User: The target is an archaeal GGDEF domain-containing protein.

Target sequence: MKTLFVEGIIIVLDLDRFEEYTIKYGLDQYKPNTITGMLTSLVENFIRKWRAVVVYGLDYERGTEETIIEIPYGFEQIDEIVKDLKAIKDEINKAGALITIVVVKDYVLGRKARNRKEAYHGTPGRRRAIRVLRKAKRAGGNKLVVLI

Starting minibinder: PDLSQFSPKQQAVYNEVAKKVADLKDYIKESDMSKEGVKAIFRRQRKIYEFIVDESPGSEKLQEAAQVLEFEAFMLFMIRLRAQQKKEAKENGQ

Modelled complex:
Amino acid sequence: MKTLFVEGIIIVLDLDRFEEYTIKYGLDQYKPNTITGMLTSLVENFIRKWRAVVVYGLDYERGTEETIIEIPYGFEQIDEIVKDLKAIKDEINKAGALITIVVVKDYVLGRKARNRKEAYHGTPGRRRAIRVLRKAKRAGGNKLVVLI
Amino acid sequence: PDLSQFSPKQQAVYNEVAKKVADLKDYIKESDMSKEGVKAIFRRQRKIYEFIVDESPGSEKLQEAAQVLEFEAFMLFMIRLRAQQKKEAKENGQ
């Protein structure tokens, strides 16, 4: 009943080497800061526009460093979705931080994960998105990778 | 589904989704499953999803109930799409 597996878009956003950023600028890694607050706001606007579902990670109290979101039935709008994600990356880069964003077309559950394991591994599309994320980060990060 | 848990306004939203889903199911059944037809079905499916999200703010239960209806149309669509893909594969010797 709650397993409604439909065509969609899986998006992972993950700040690169952010602990190093907090040290460089003297930020408390356990409190909200401009970057994590900015990412939270940018993602919130993106979610509202695209009627997206937060699978994991959006943290209003501590700020967002990583998040996984899904857009049910989103493939017809993929070009505009990717354009909006590029804008998010550009804003984060302008503020002096680095971010890796991965976009995968696959079937989605379109609901919040119960835990990190379900968020990262609960569907084939999520597993694929996480593998691509890890590869992009090993290659230096700060990339928008679209796997269609 | 037990609509008595919902307000009259919420029941109206659920019933409107049911109408939209029924219309979409009819459209899917009569589609020739051409490229243009399949694209139109995807767009209509997305519009129903958007309606559910926009008209069920703050009500996970209403949204879940309406999405079950939406999913019925999606399943019919996938059945028809897979059948068409099989037919095309046979015609192409695959």

All structures and outcomes here are predictions from a model, with no experimental test behind them.

Step 1 is V68I, in the binder's third helix, where valine only grazes the target's M1 and L4. What happens?

Model: V68I is expected to help, and this variant becomes the template, the best design so far, on which the next mutation is made. Isoleucine still only brushes target L4, but elsewhere binder F42 now meets target F75 and binder E50 meets target R51. The larger side chain may subtly change how the binder sits, since its own contacts do not explain the gain.

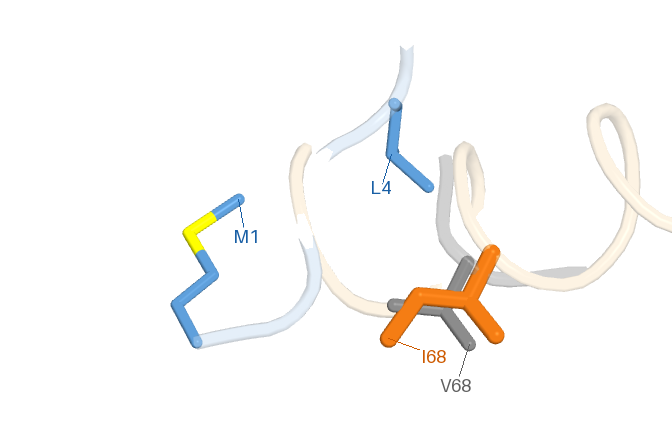
V68I beside target M1 and L4, with the old side chain gray, the new one orange and target residues blue. Each close-up shows one of several predicted models, with close polar atoms joined by dashes; the text goes by what most predictions agree on, which may be fewer bonds.

User: Step 2 is Y49D+F74I. In helix 2, Y49 hydrogen-bonds to the backbone of target R51 and lies against R51, P72 and Y73. In helix 3, F74 covers target V6, E7, Y73 and Y107. How does the pair fare?

Model: It ranks far lower than the template, and the binder can no longer be placed reliably. Removing both rings probably strips away much of the packing around target Y73, though the loss cannot be divided between them.

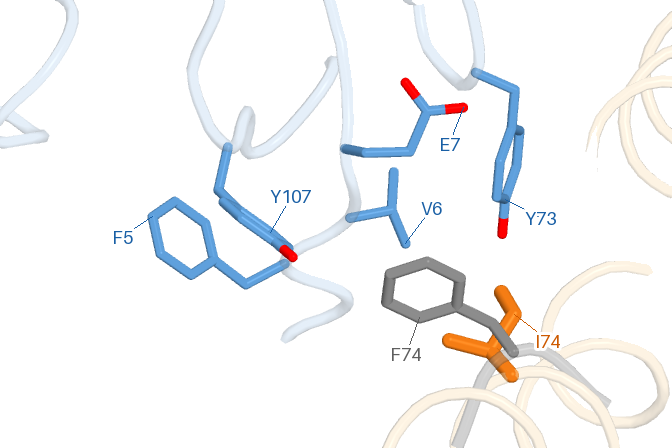
F74I, overlaid on the template's pose, with target F5, V6, E7, Y73 and Y107.

User: Step 3 is F74L alone, replacing that ring against target V6, E7, Y73 and Y107. What is the prediction?

Model: F74L is strongly disfavored by the calculation, which finds no trustworthy complex. Leucine is hydrophobic too, so this patch seems to need the reach and flat face of phenylalanine.

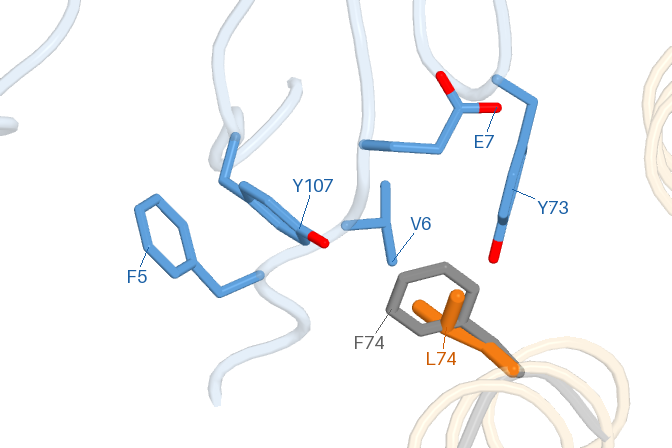
F74L, superimposed on the template's pose, among target F5, V6, E7, Y73 and Y107.

User: Step 4 is E50G+F71W. E50 in helix 2 rests on target R51, and F71 in helix 3 on target L4 and V6. What follows?

Model: This is a much poorer predicted binder, with no dependable bound arrangement. Glycine may loosen the helix, and tryptophan may be too bulky beside target L4 and V6. Either or both could be responsible.

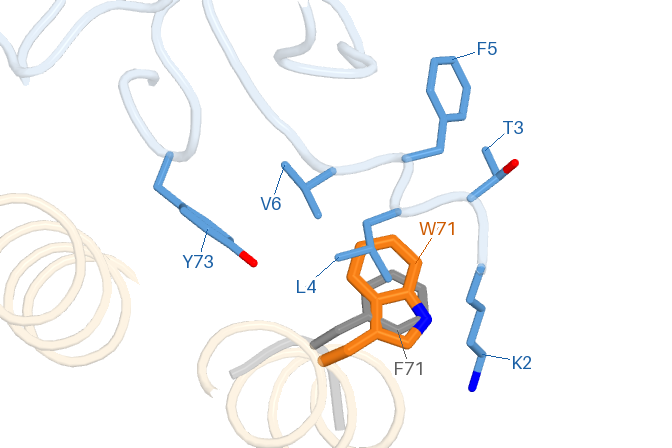
F71W, laid over the template's pose, with target K2, T3, L4, F5, V6 and Y73.

User: Step 5 is Y49F, which takes the hydroxyl off the tyrosine contacting target R51, P72 and Y73. How does it rank?

Model: Far lower, and its position on the target becomes uncertain. Because the ring remains, the hydroxyl appears important in this template, plausibly through its hydrogen bond to the backbone of target R51.

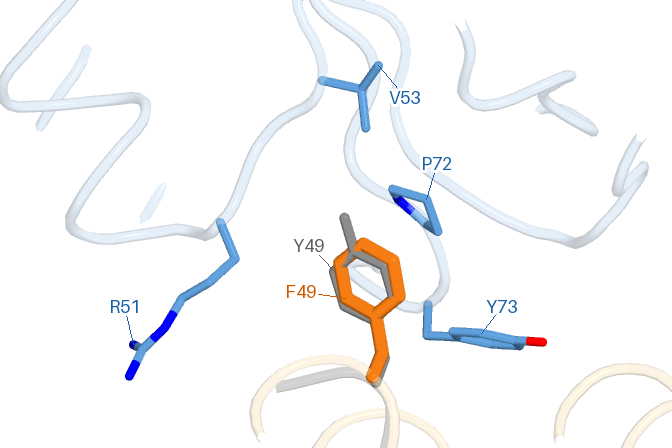
Y49F with target R51, V53, P72 and Y73.

User: Step 6, Y49E, puts an acidic side chain at the same site against target R51, P72 and Y73. What does that do?

Model: It is predicted to impair binding severely, and no clear binding mode emerges. Glutamate could in principle pair with an arginine, but it probably cannot replace a ring lying on the target's P72 and Y73.

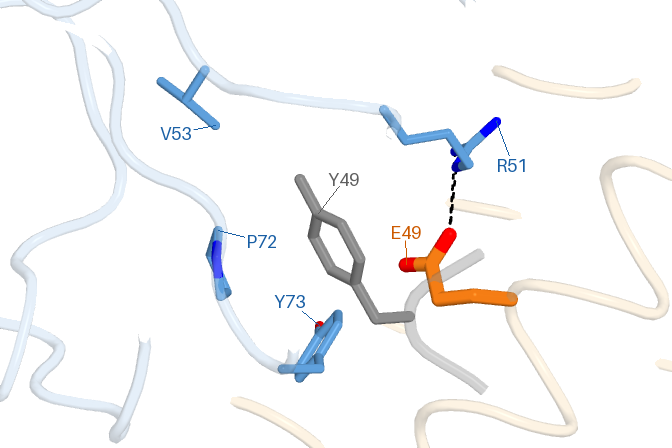
Y49E beside target R51, V53, P72 and Y73.

User: Step 7 is Y49L. How does leucine compare with the tyrosine that touches target R51, P72 and Y73?

Model: Y49L is expected to hurt badly, so the template still carries only V68I. The modelled complex is too uncertain to read, but leucine has neither ring nor hydroxyl, which suggests that hydrophobicity alone is insufficient here.

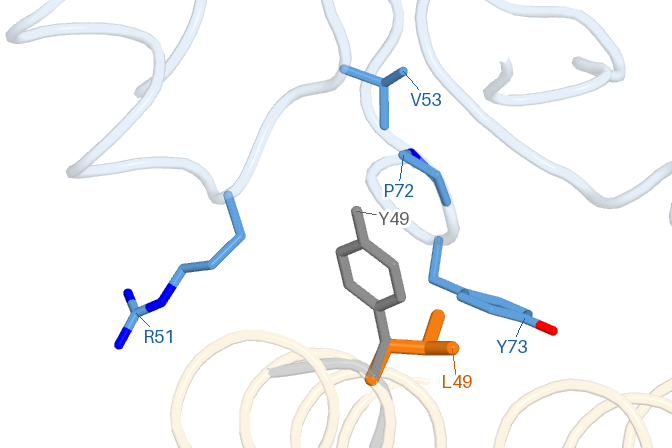
Y49L, overlaid on the template's pose, with target R51, V53, P72 and Y73.

User: Step 8 is E50V, at the helix 2 glutamate that leans on target R51. What is the outcome?

Model: The calculation strongly favors it, and E50V joins V68I in the template. Valine keeps the contact with target R51, while binder R46 now settles against target W50. The glutamate was packing there without a salt bridge, so a compact nonpolar group may better suit the hydrocarbon part of the arginine and cost less to shield from water.

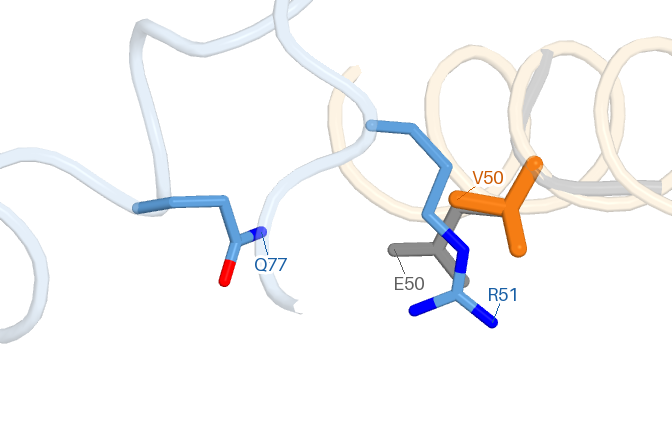
E50V with target R51 and Q77.

User: Step 9 is F42N+M78G. F42 in helix 2 sits against target E7, F75 and E76, and M78 in helix 3 just reaches target Y107. How do they do?

Model: The variant is a poorer predicted binder and is set aside. N42 still touches target F75 and E76 and hydrogen-bonds to E76, but loses E7, while G78 makes no lasting contact. Binder R43 loses its salt bridge to target E76, and binder R46 trades packing on target W50 and Q77 for a hydrogen bond to Q77. Reduced packing or a helix loosened by glycine could outweigh the new bonds.

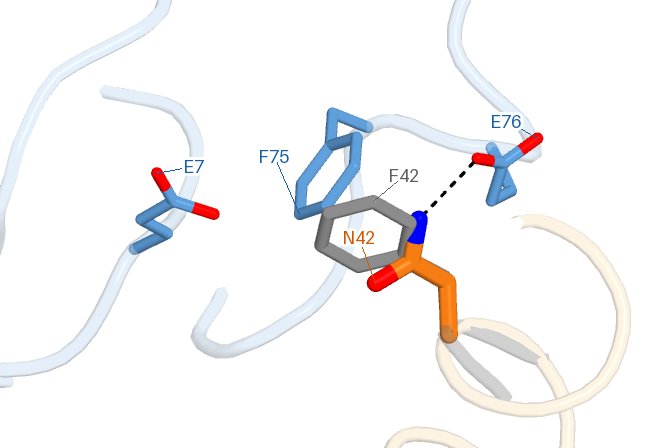
F42N with target E7, F75 and E76.

User: Step 10 is E70F+F74D, both in helix 3. E70 contacts target Y73, and F74 spans target V6, E7, Y73 and Y107. What comes of it?

Model: Together they are predicted to impair binding greatly. F70 maintains contact with target Y73, but D74 only skims V6 and Y73, and binder F71 loses target V6. A short acid on a largely nonpolar patch near target E7 is the likelier cause, given F74L, although neither mutation is isolated here.

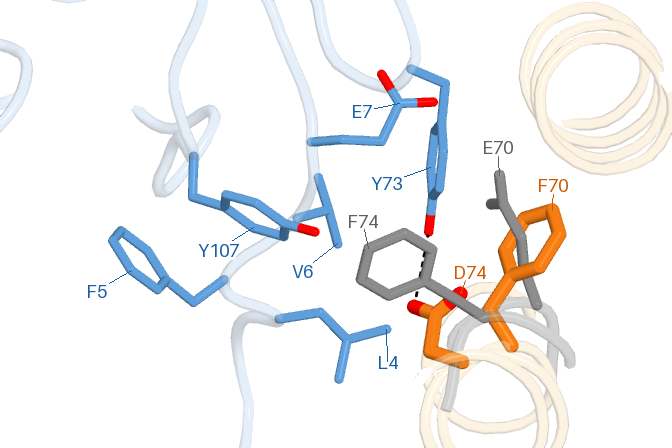
E70F+F74D with target L4, F5, V6, E7, Y73 and Y107.

User: Step 11, E70R, reverses the charge of the residue lying on target Y73. What is expected?

Model: It is expected to hurt a great deal. With no reliable placement there are no contacts to explain why, but a long, positive side chain may be hard to accommodate beside that ring.

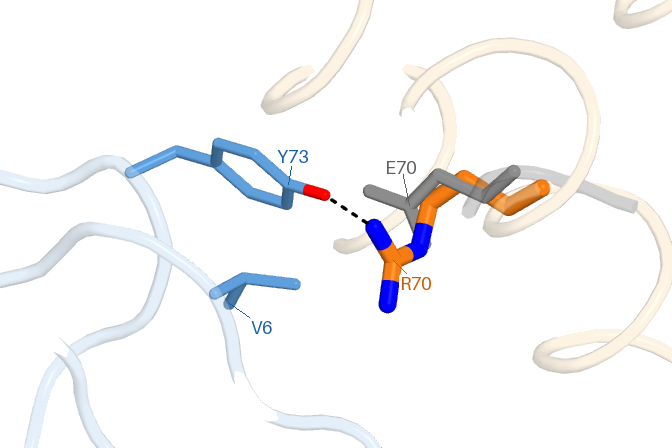
E70R near target V6 and Y73.

User: Step 12 is Y49N, at the tyrosine that bonds to the backbone of target R51 and touches P72 and Y73. How does asparagine fare?

Model: It ranks far below the template and yields no convincing complex. Asparagine can form hydrogen bonds, but it is probably too short to reach the same partner or fill the space of the ring.

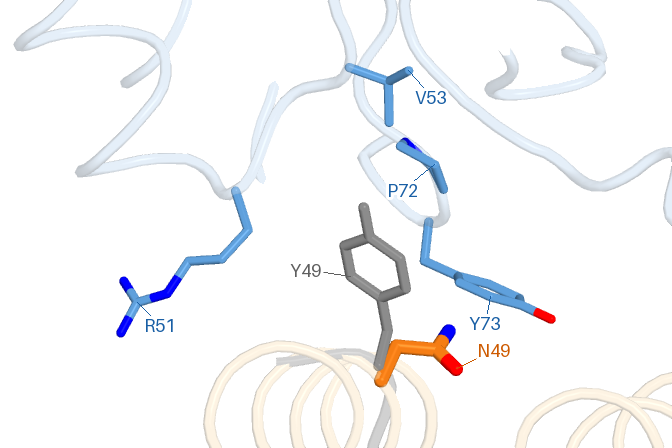
Y49N, superimposed on the template's pose, with target R51, V53, P72 and Y73.

User: Step 13 is V50Y+F74M. V50 touches target R51, and F74 lies across target V6, E7, Y73 and Y107. What does the calculation say?

Model: It heavily disfavors the pair and leaves the binder's position unresolved. Tyrosine may crowd a site that suits valine, and flexible methionine may be a poor substitute for a rigid ring. Their separate effects are unknown.

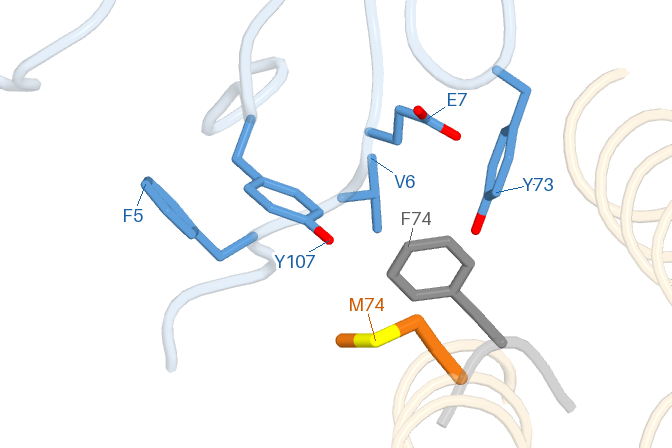
F74M among target F5, V6, E7, Y73 and Y107.

User: Step 14 is G37D+E70L. G37 in helix 2 has no consistent contact with the target, and E70 rests on target Y73. What is the result?

Model: This is a better predicted binder, and both mutations enter the template. L70 lies against target Y73, while D37 makes no regular contact. Leucine may match the aromatic surface better than glutamate, and replacing glycine may steady helix 2, but neither can be credited alone. Binder Y49 also loses its hydrogen bond and packing with target R51, so that bond is apparently dispensable in this variant.

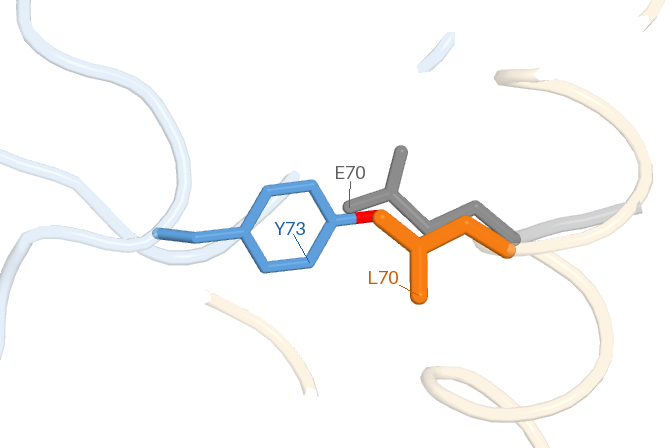
E70L beside target Y73.

User: Step 15 is F42W+E64R. F42 contacts target E7, F75 and E76, and E64 in helix 3 hydrogen-bonds to the backbone of target K2. Where does this one rank?

Model: Lower than the template. W42 keeps target E7 and E76 but loses F75, while R64 retains the backbone bond and adds contact with target L4. Binder R46 and R82 gain hydrogen bonds to target Q77 and Y107, respectively, yet R43 loses its salt bridge to target E76 and R46 its packing on target W50. The larger ring may displace its neighbors, though E64R could also contribute.

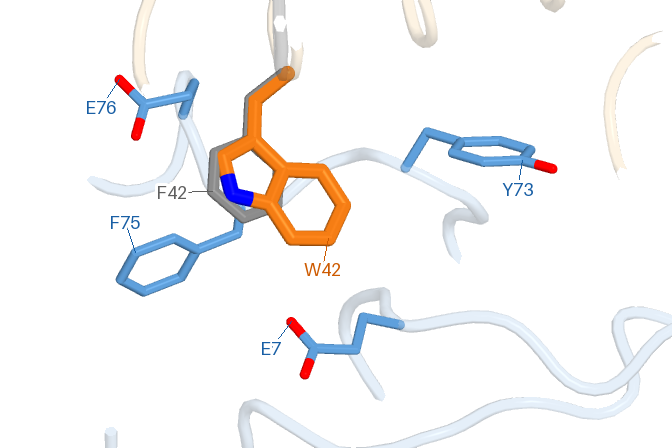
F42W with target E7, Y73, F75 and E76.

User: Step 16 is E64I alone, at the residue bonded to the backbone of target K2. What happens?

Model: E64I is predicted to impair binding sharply, and no credible bound structure results. This site may need a flexible polar side chain, and a branched hydrophobic one could also sit poorly near the start of the helix.

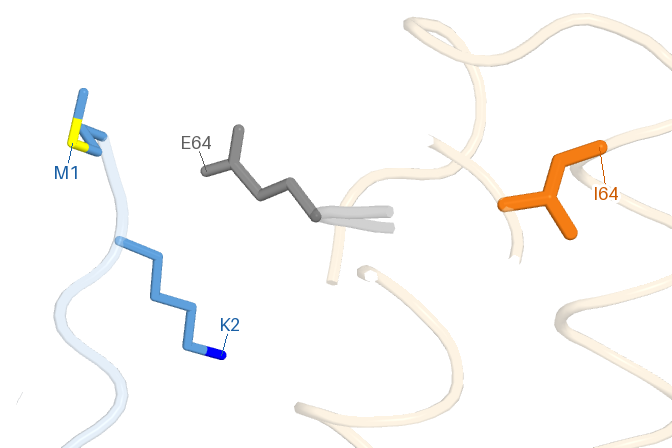
E64I, laid over the template's pose, with target M1 and K2.

User: Step 17 is F42H, changing the ring against target E7, F75 and E76. How does it compare?

Model: It ranks about level with the template, which keeps F42. Histidine hydrogen-bonds to target E7 and E76 and lies against F75 and E76. Meanwhile binder R43 loses its salt bridge to target E76, R46 its packing on target W50, and F74 its contact with target Y107. The gains and losses plausibly cancel.

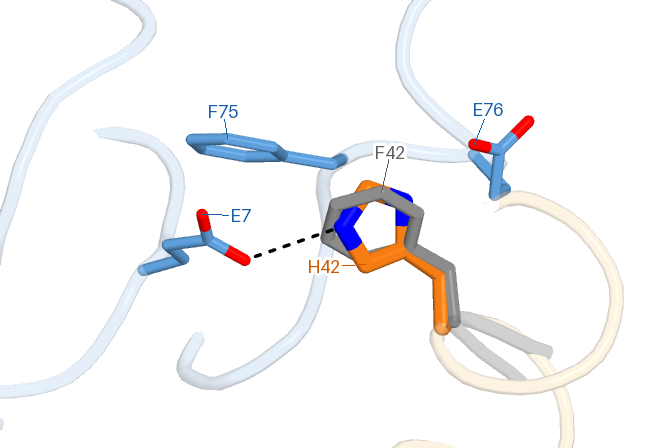
F42H with target E7, F75 and E76.

User: Step 18 is E64K, a charge reversal at the glutamate that bonds to the backbone of target K2. What is its effect?

Model: Predicted binding is essentially unchanged, and E64 stays. Lysine only brushes target M1 and K2, and binder R46 no longer packs against target W50. Neither the negative charge nor the backbone bond seems essential, so the contrast with isoleucine points to polarity or shape.

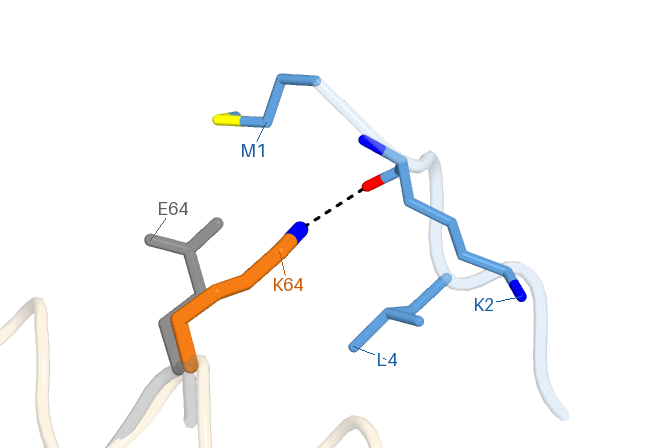
E64K near target M1, K2 and L4.

User: Which design ranks highest overall, and what does this target want from a binder?

Model: The template from step 14, carrying G37D+E50V+V68I+E70L, is a far better predicted binder than the start, and its interface is modelled with confidence.

Final sequence: PDLSQFSPKQQAVYNEVAKKVADLKDYIKESDMSKEDVKAIFRRQRKIYVFIVDESPGSEKLQEAAQILLFEAFMLFMIRLRAQQKKEAKENGQ

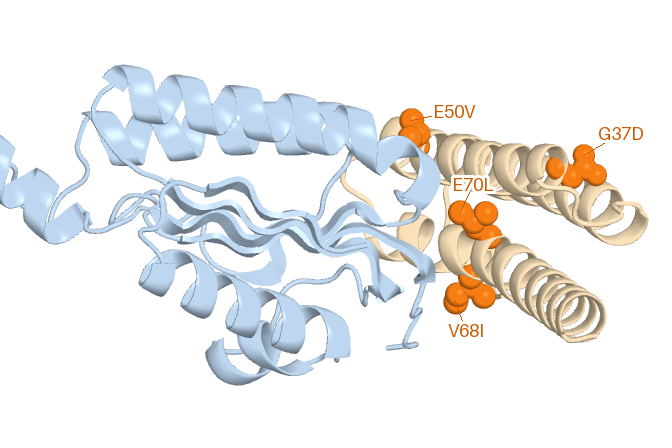
The final complex, with the target pale blue, the binder pale orange and side chains that differ from the start as orange spheres.

The predictions favor a binder that surrounds target Y73 with aromatic and nonpolar side chains from helices 2 and 3. Binder Y49, against target P72 and Y73, and F74, across target V6, E7, Y73 and Y107, look the most demanding: every variant that replaces either ranks far lower. Around them, the calculation favors valine at 50 against target R51, isoleucine at 68 near target K2 and L4, and leucine at 70 on target Y73, the last assessed only together with D37.

The favored design also keeps F71 on target L4 and V6, hydrogen bonds from R46 to the backbone of target W50 and P72, and salt bridges from R43 to target E76 and D54 to target R51, although none of these binder residues is varied alone. Position 42 accepts a modest ring, phenylalanine or histidine, and position 64 accepts glutamate or lysine.

The predictions argue against arginine at 70 and isoleucine at 64. Less certainly, because they appear only in pairs, they also argue against tryptophan at 42 or 71, asparagine at 42, tyrosine at 50 and new glycines within the helices. Extra hydrogen bonds bring no predicted advantage in the variants that give up existing packing and a salt bridge.